Researcher: The residue that stands out at this site is an arginine on an exposed strand of the target, a HicB family antitoxin from Lactobacillaceae. The binder has 63 residues.

Target sequence: MVEKKSGNIALRIDPELHEKITRLAAADQRSVNSYITKVLEKNVENSSFEDRQFVGTTVPGRKINDKNGLVDVSGIYYRYLIEDNQKVDKTANYVILEASGNVLTLRKIEETN

Starting binder: SLERFFRLLGRYYRQLSPEDREAFNQAPLRAEPMPDGTVEMNWQFKSPAAAEAMRKVARELQQ

Predicted starting complex, target first:
Amino acid sequence: MVEKKSGNIALRIDPELHEKITRLAAADQRSVNSYITKVLEKNVENSSFEDRQFVGTTVPGRKINDKNGLVDVSGIYYRYLIEDNQKVDKTANYVILEASGNVLTLRKIEETN
Amino acid sequence: SLERFFRLLGRYYRQLSPEDREAFNQAPLRAEPMPDGTVEMNWQFKSPAAAEAMRKVARELQQ
Repeated sequence: MVEKKSGNIALRIDPELHEKITRLAAADQRSVNSYITKVLEKNVENSSFEDRQFVGTTVPGRKINDKNGLVDVSGIYYRYLIEDNQKVDKTANYVILEASGNVLTLRKIEETN
Repeated sequence: SLERFFRLLGRYYRQLSPEDREAFNQAPLRAEPMPDGTVEMNWQFKSPAAAEAMRKVARELQQ
């Protein structure tokens, strides 16, 4: 029968995987269910950002954290790659050249002469 | 693995409408250790679409 139905759905997982999820939830002060939904909601936000054509939008350099390798785009953190391995200039603006998953490729915007 | 678990869940979760994602979020979850040493995580979904999303996860996770 090929019908969509409500009901109880079970996943069987390794006890080690369940323990990891439980520890992560506890560290975040959440129930296991709440932790799972938090991760999934973040996943949707990232996917929606990727589904938009945000190539060509800009990110201020001050939003790039070169200590942890993340860039803050509207409160959501992404990994980044800077074209040509240039150092982060916190006073500059960067254009997003490409977005794939949680990784943004950035190019520093050079001002006109 | 933890990464594969959330990757599969995320794949089907993002395909749900906002209303079905909310129904997913509200579904009760129970975890029970099984005789074979695995843990059974059981969601009780009121939304048919949310239940189907989890069924797809279950099929792929066991591959």

How do they meet?

Modeller: All structures and outcomes here come from prediction, not measurement, and real binding may differ. That arginine, target Arg12, forms salt bridges with binder Asp36 and Glu40. The binder's second strand pairs with the target backbone from Gly7 to Ile13, its first two helices cover target helices bearing Leu17, Ile21 and Leu40, and its third lies over target Ile9. Each round modifies the best design so far, the template.

Researcher: What does Phe6→Trp do in the binder's first helix?

Modeller: It is predicted to be neutral, so the template stays. Tryptophan rests on target Tyr35, Ile36 and Val39, just as phenylalanine does, so the larger ring finds no new partner.

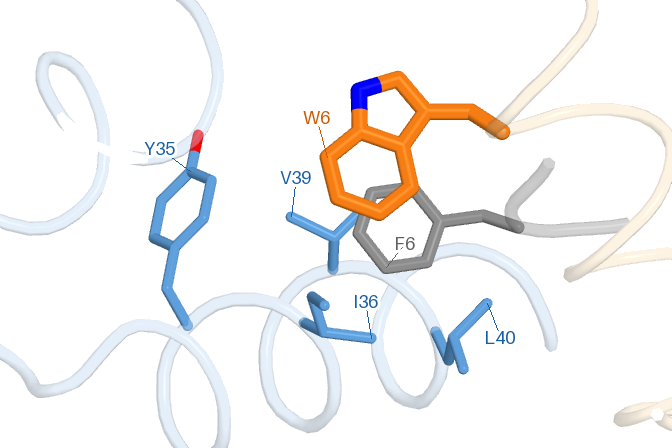
Phe6→Trp beside target Tyr35, Ile36, Val39 and Leu40, with the old side chain gray, the new one orange and target residues blue. Here and below, any dashes link polar atoms that lie close in one sampled model; the description keeps to bonds found in a majority of the models.

Researcher: And Glu3→Phe with Phe24→Trp?

Modeller: The pair ranks higher and becomes the template. Position 3, in the first helix, has no consistent target contact before or after. In the second helix, Trp24 keeps phenylalanine's contact with target Leu40. A broader ring might cover that leucine better, but the contacts don't explain the gain or assign it to either replacement.

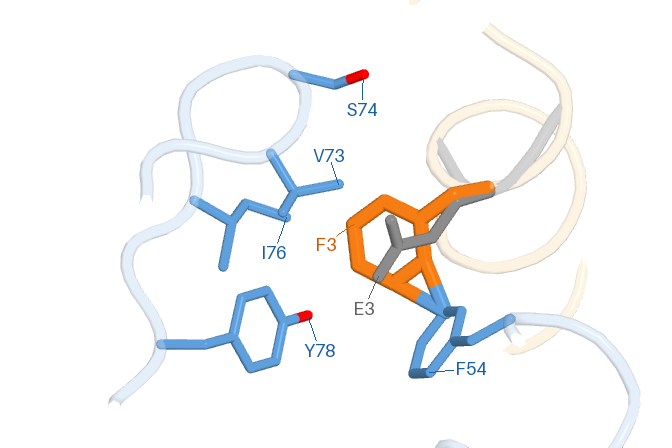
Glu3→Phe near target Phe54, Ile76 and Tyr78, with the old binder laid onto the new pose.

Researcher: What about Phe6→Asn and Arg7→Lys in the first helix?

Modeller: Predicted binding is greatly reduced, and the model cannot place the binder reliably. In the template, Phe6 covers target Tyr35, Ile36 and Val39, and Arg7 touches target Ile76. Small, polar asparagine seems a poor match for that hydrophobic patch, though lysine may contribute.

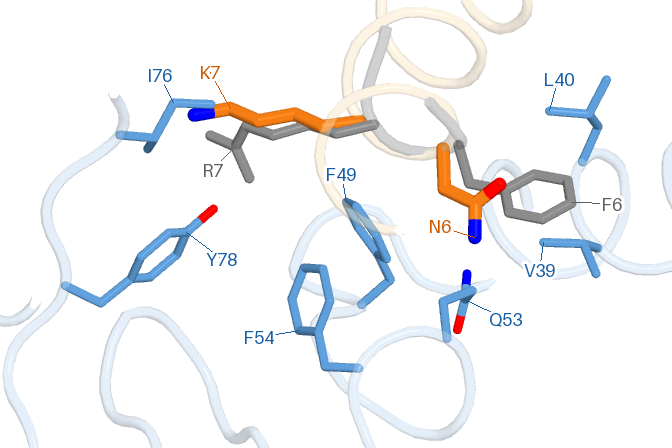
Phe6→Asn and Arg7→Lys laid onto the earlier design's pose, near target Val39, Leu40, Phe54 and Ile76.

Researcher: How does Asn42→Ser fare in the second strand?

Modeller: It ranks lower and is dropped. Asparagine touches target Asn8, while serine touches Ala10 instead, and binder Arg55 loses its hydrogen bond to the backbone of target Lys5. Serine may be too small to support this stretch of the pairing.

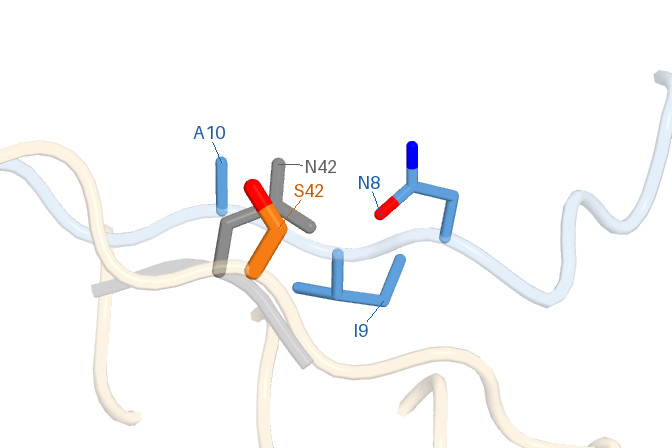
Asn42→Ser beside target Asn8, Ile9 and Ala10.

Researcher: Take Arg21→Tyr, Leu29→Ser and Lys46→Leu together.

Modeller: They are predicted to be strongly deleterious, leaving no dependable pose. In the template, second-helix Arg21 lies against target Val44, first-strand Leu29 against target Asn33, and Lys46, in a loop, grazes target Ser6. Serine would offer less packing surface than leucine, but the three effects can't be separated.

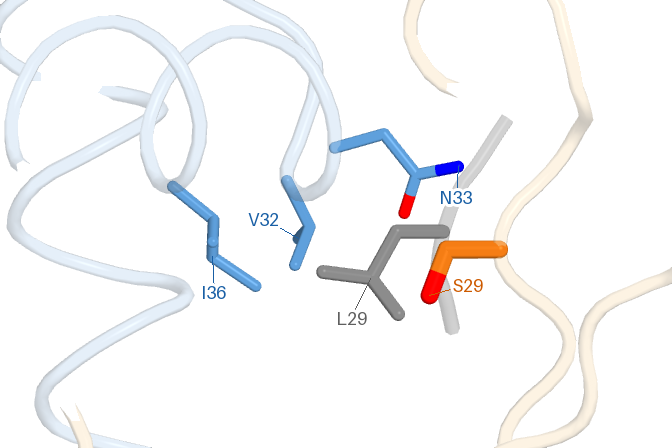
Leu29→Ser near target Val32, Asn33 and Ile36.

Researcher: What happens with Phe6→Trp, Glu32→Arg and Asn42→Val?

Modeller: Predicted binding is improved, and all three enter the template. Trp6 keeps target Ile36 and Val39, leaves Tyr35 and reaches Ile21 and Leu40. Val42 spans target Asn8 and Ala10, and its branched side chain suits a strand. First-strand position 32 has no regular target contact either way. Binder Arg14 also gains a salt bridge to target Glu50. Since Trp6 alone was neutral earlier, the gain probably depends on the other replacements or the changed background.

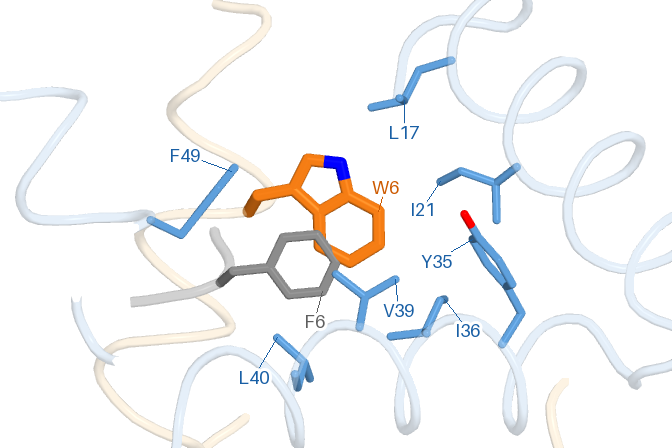
Phe6→Trp among target Ile21, Tyr35, Ile36, Val39 and Leu40.

Researcher: And Ala27→Tyr with Gly37→Tyr?

Modeller: That design ranks far lower, with an uncertain pose. The template's Ala27, in a loop, makes a backbone hydrogen bond to target Asn33, and Gly37, at the start of the second strand, brushes target Pro15. Large rings could crowd either spot or disturb the local backbone.

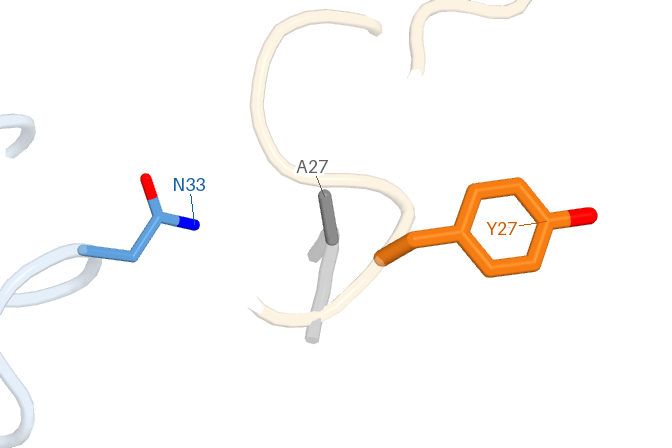
Ala27→Tyr beside target Asn33.

Researcher: What comes of Ala27→His, Val42→Phe and Ala51→Ile?

Modeller: Predicted binding is sharply reduced, and no trustworthy pose emerges. Each enlarges a small side chain at the interface: Ala27 by target Asn33, Val42 over target Asn8 and Ala10, and third-helix Ala51 against target Ser6 and Ile9. Crowding is plausible at any of them.

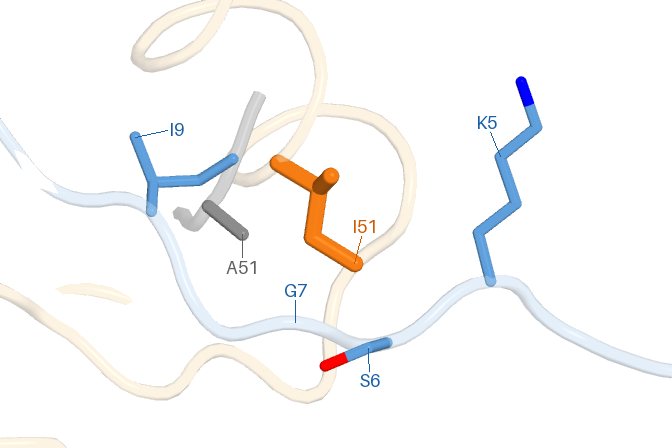
Ala51→Ile near target Lys5, Ser6, Gly7 and Ile9.

Researcher: How about Phe3→Asn and Ala27→Gln?

Modeller: The pair is predicted to be strongly deleterious. Asn3 gives up the contact Phe3 makes with target Gln53 in this template. Gln27 keeps the backbone bond to target Asn33, but binder Trp6 loses target Ile21 and Leu40. All three designs enlarging Ala27 fall far behind, suggesting a preference for small size, although each carries other replacements.

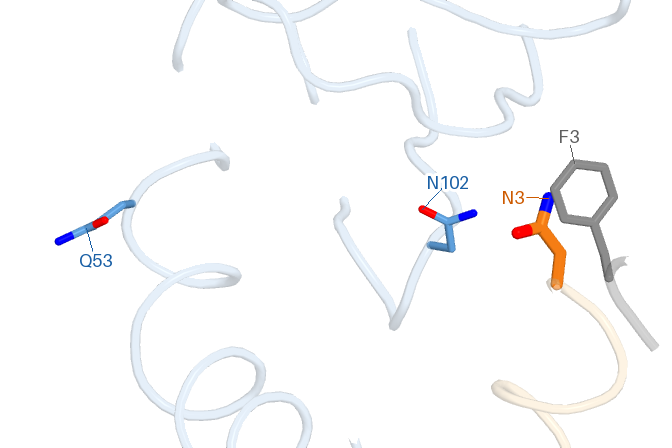
Phe3→Asn near target Gln53 and Asn102.

Researcher: What does Glu52→Trp do in the third helix?

Modeller: Predicted binding is essentially unchanged, and the template stays. Both side chains lie against target Lys4, so a negative charge seems unnecessary there. Elsewhere, some contacts are gained and others lost.

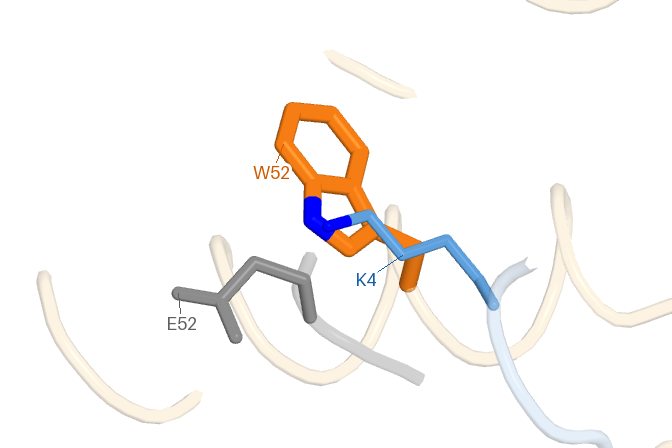
Glu52→Trp beside target Lys4.

Researcher: And Leu2→Ser, at the start of the first helix?

Modeller: It is predicted to be beneficial and joins the template. Leu2 has no lasting target contact by this stage, whereas Ser2 touches target Leu17. Serine suits the beginning of a helix and may let this end settle closer.

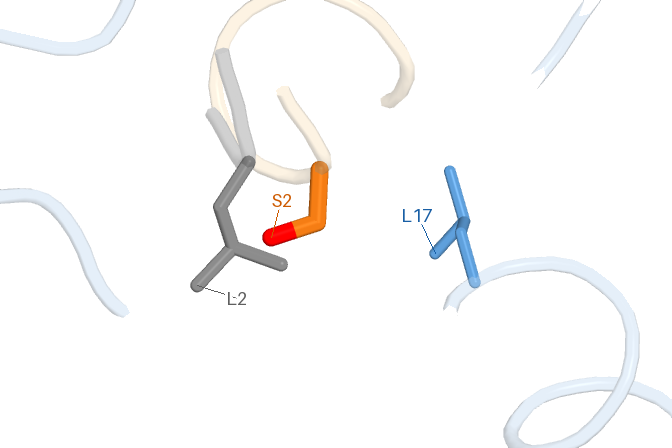
Leu2→Ser beside target Leu17, with the old binder laid onto the new pose.

Researcher: What about Phe5→Glu, Arg21→Thr and Met54→Tyr?

Modeller: The result ranks much lower, and the binder shifts. First-helix Phe5 covers target Leu11, Ile13, Leu17 and Ile21, of which glutamate keeps only Leu11. Thr21 loses target Val44, and third-helix Tyr54 keeps target Ile9 but loses Leu11. Binder Trp6 moves toward the vacated patch, abandoning target Val39 and Leu40. A charge among those hydrophobic residues is a likely cost, though it isn't isolated.

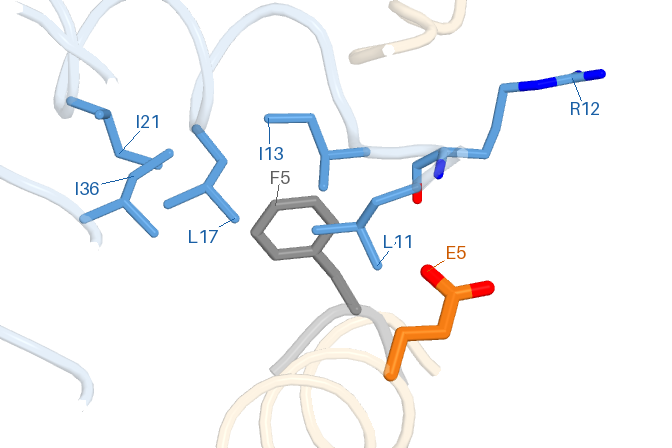
Phe5→Glu among target Leu11, Ile13, Leu17 and Ile21.

Researcher: Consider Arg14→Gln with Arg21→Tyr.

Modeller: Together they are predicted to be strongly deleterious. First-helix Arg14 touches target Ser47 and pairs with Glu50, while uncharged glutamine only skims target Tyr78 and Asn102. Tyr21 trades target Val44 for Thr37 and a hydrogen bond to Glu41. Those new contacts apparently fail to make up for the losses.

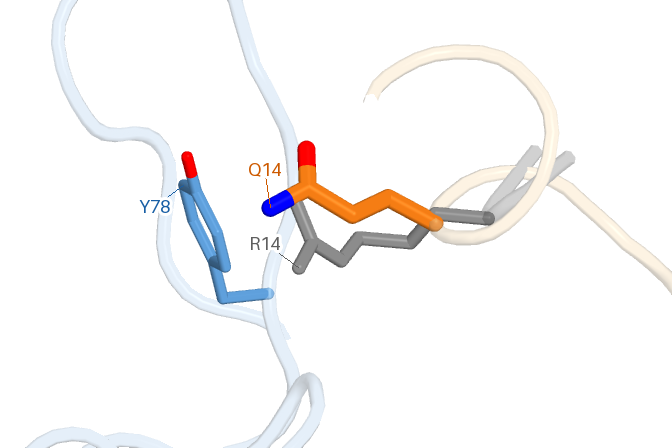
Arg14→Gln near target Tyr78, with the old binder laid onto the new pose.

Researcher: How does Arg55→Ser fare in the third helix?

Modeller: Predicted binding is reduced. Arginine lies along target Ile9 and hydrogen bonds to the backbone of target Lys5 and Ser6. Serine hardly reaches Ile9, and binder Pro48 and Glu52 also lose contacts with target Lys5 and Lys4, respectively. Arginine's length and hydrogen bond donors probably hold this end of the target in place.

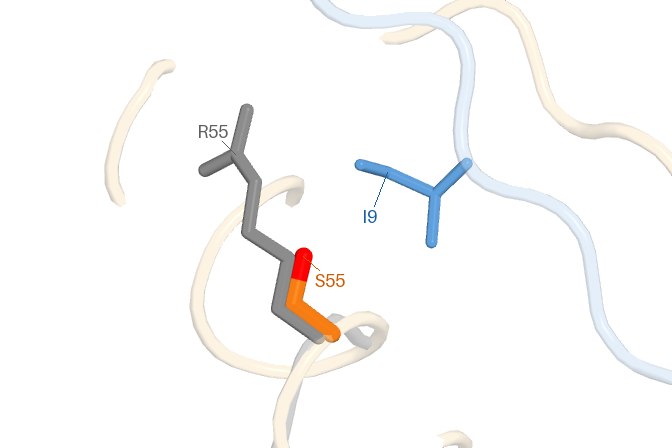
Arg55→Ser beside target Ile9, with the old binder laid onto the new pose.

Researcher: And Phe3→Glu with Val42→Asn?

Modeller: That ranks below the template. In the current template, Phe3 meets target Leu70, Tyr77, Tyr78, Arg79 and Asn102, and glutamate holds none of them. Asn42 keeps target Asn8 but loses Ala10, and binder Glu40 loses its salt bridge to target Arg12. This fits valine suiting the strand, without singling it out.

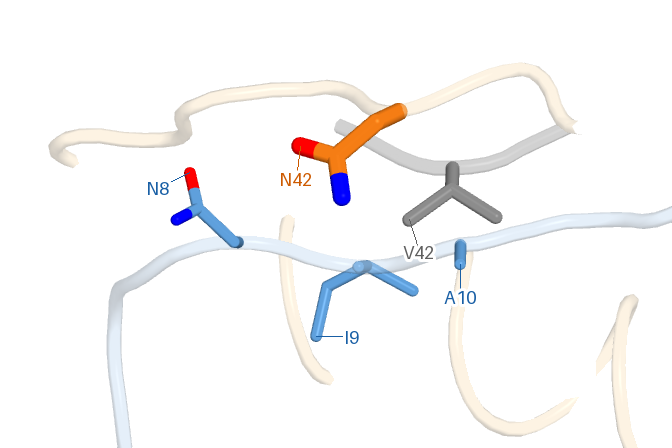
Val42→Asn beside target Asn8, Ile9 and Ala10.

Researcher: What does Phe45→Tyr do in the second strand?

Modeller: It is predicted to be deleterious. Both residues bond to the backbone of target Gly7 and rest on Ile9, so local contacts don't explain it. Farther away, binder Trp24 and Asn25 lose backbone bonds to target Asn33, and Trp6 loses target Leu40. The added hydroxyl may disturb how the binder sits.

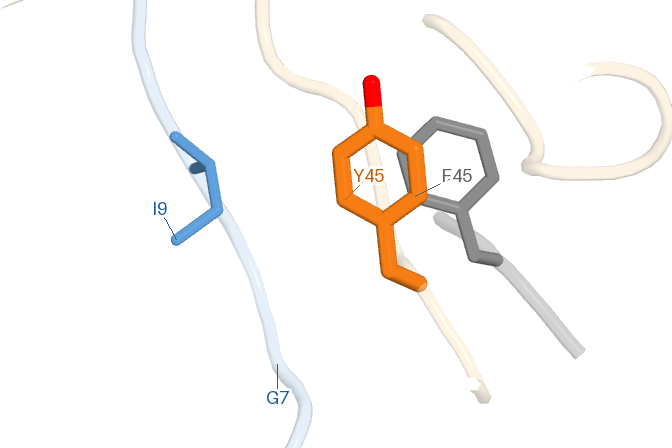
Phe45→Tyr beside target Gly7 and Ile9.

Researcher: How about Phe3→Leu and Arg21→Asn?

Modeller: This pair ranks lower. Leucine, although hydrophobic, retains none of Phe3's contacts around target Tyr78, and asparagine loses target Val44, perhaps because it is shorter than arginine. Either could account for the drop.

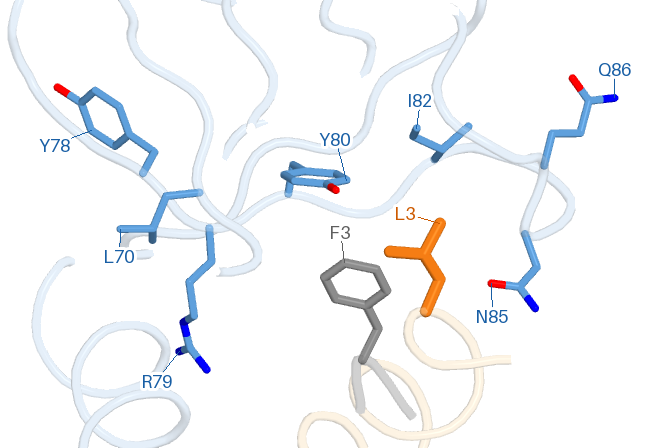
Phe3→Leu near target Leu70, Tyr78 and Arg79.

Researcher: What comes of Leu29→Ile, Val39→Gly and Lys46→Ser?

Modeller: Predicted binding is greatly reduced. Ile29 keeps target Asn33 but loses Val32, and Ser46, like lysine, just grazes target Ser6. Second-strand Gly39 retains its backbone bond with target Ile13 but has no side chain to cover Pro15 and His18. The Glu40 salt bridge to target Arg12 also goes. Glycine may loosen the strand, though it shares the round with two other replacements.

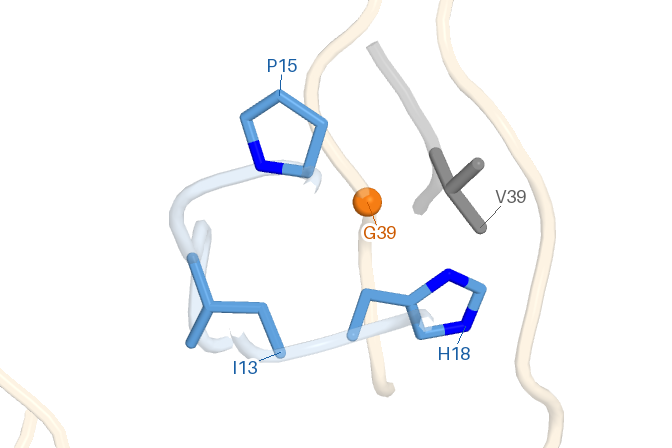
Val39→Gly near target Ile13, Pro15 and His18.

Researcher: And Phe3→Asp alone?

Modeller: It is predicted to be neutral, so Phe3 stays. Aspartate loses all the ring's contacts around target Tyr78, which suggests they are dispensable. The earlier drops involving position 3 may therefore owe more to the accompanying replacements at 27, 42 and 21.

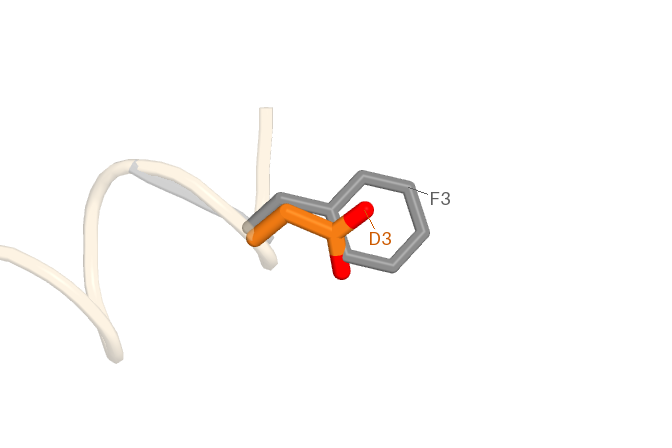
Phe3→Asp with the old binder laid onto the new pose and no target residue close enough to be drawn.

Researcher: Which design is best overall?

Modeller: The one carrying Leu2→Ser, Glu3→Phe, Phe6→Trp, Phe24→Trp, Glu32→Arg and Asn42→Val. It ranks far above the start, with a confidently predicted interface.

Final binder: SSFRFWRLLGRYYRQLSPEDREAWNQAPLRARPMPDGTVEMVWQFKSPAAAEAMRKVARELQQ

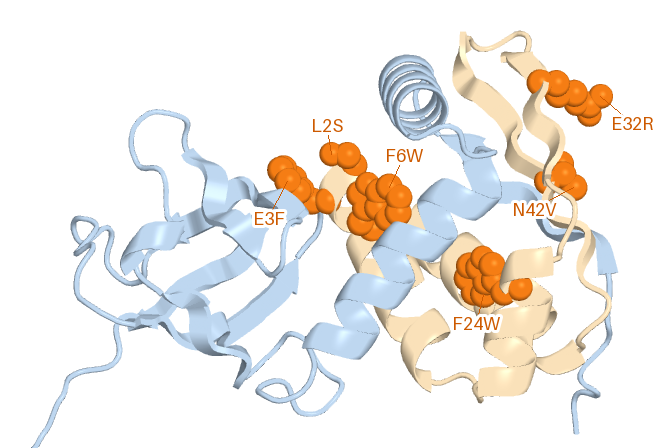
The whole final complex, with the target pale blue, the binder pale orange and side chains that differ from the start as orange spheres.

Researcher: What does this target want from a binder?

Modeller: The predictions favor a strand whose positions 39, 41, 43 and 45 pair with the backbone of target Ile13, Leu11, Ile9 and Gly7 and carry hydrophobic side chains, with valine at 42 and acidic residues beside target Arg12. They favor aromatic residues at binder 5, 6 and 24 over the hydrophobic surface running from target Leu11 through Ile21 to Leu40. Around the rim, they favor binder Arg55 reaching the backbone of target Lys5 and Ser6, Arg14 near target Glu50, Arg21 along target Val44, and serine at 2. Binder positions 3 and 52 appear tolerant.

Single replacements argue against serine at 42 or 55 and tyrosine at 45. Combined replacements argue, less directly, against polar residues at 5 and 6, glycine at 39, and extra bulk at 27, 37 or 51.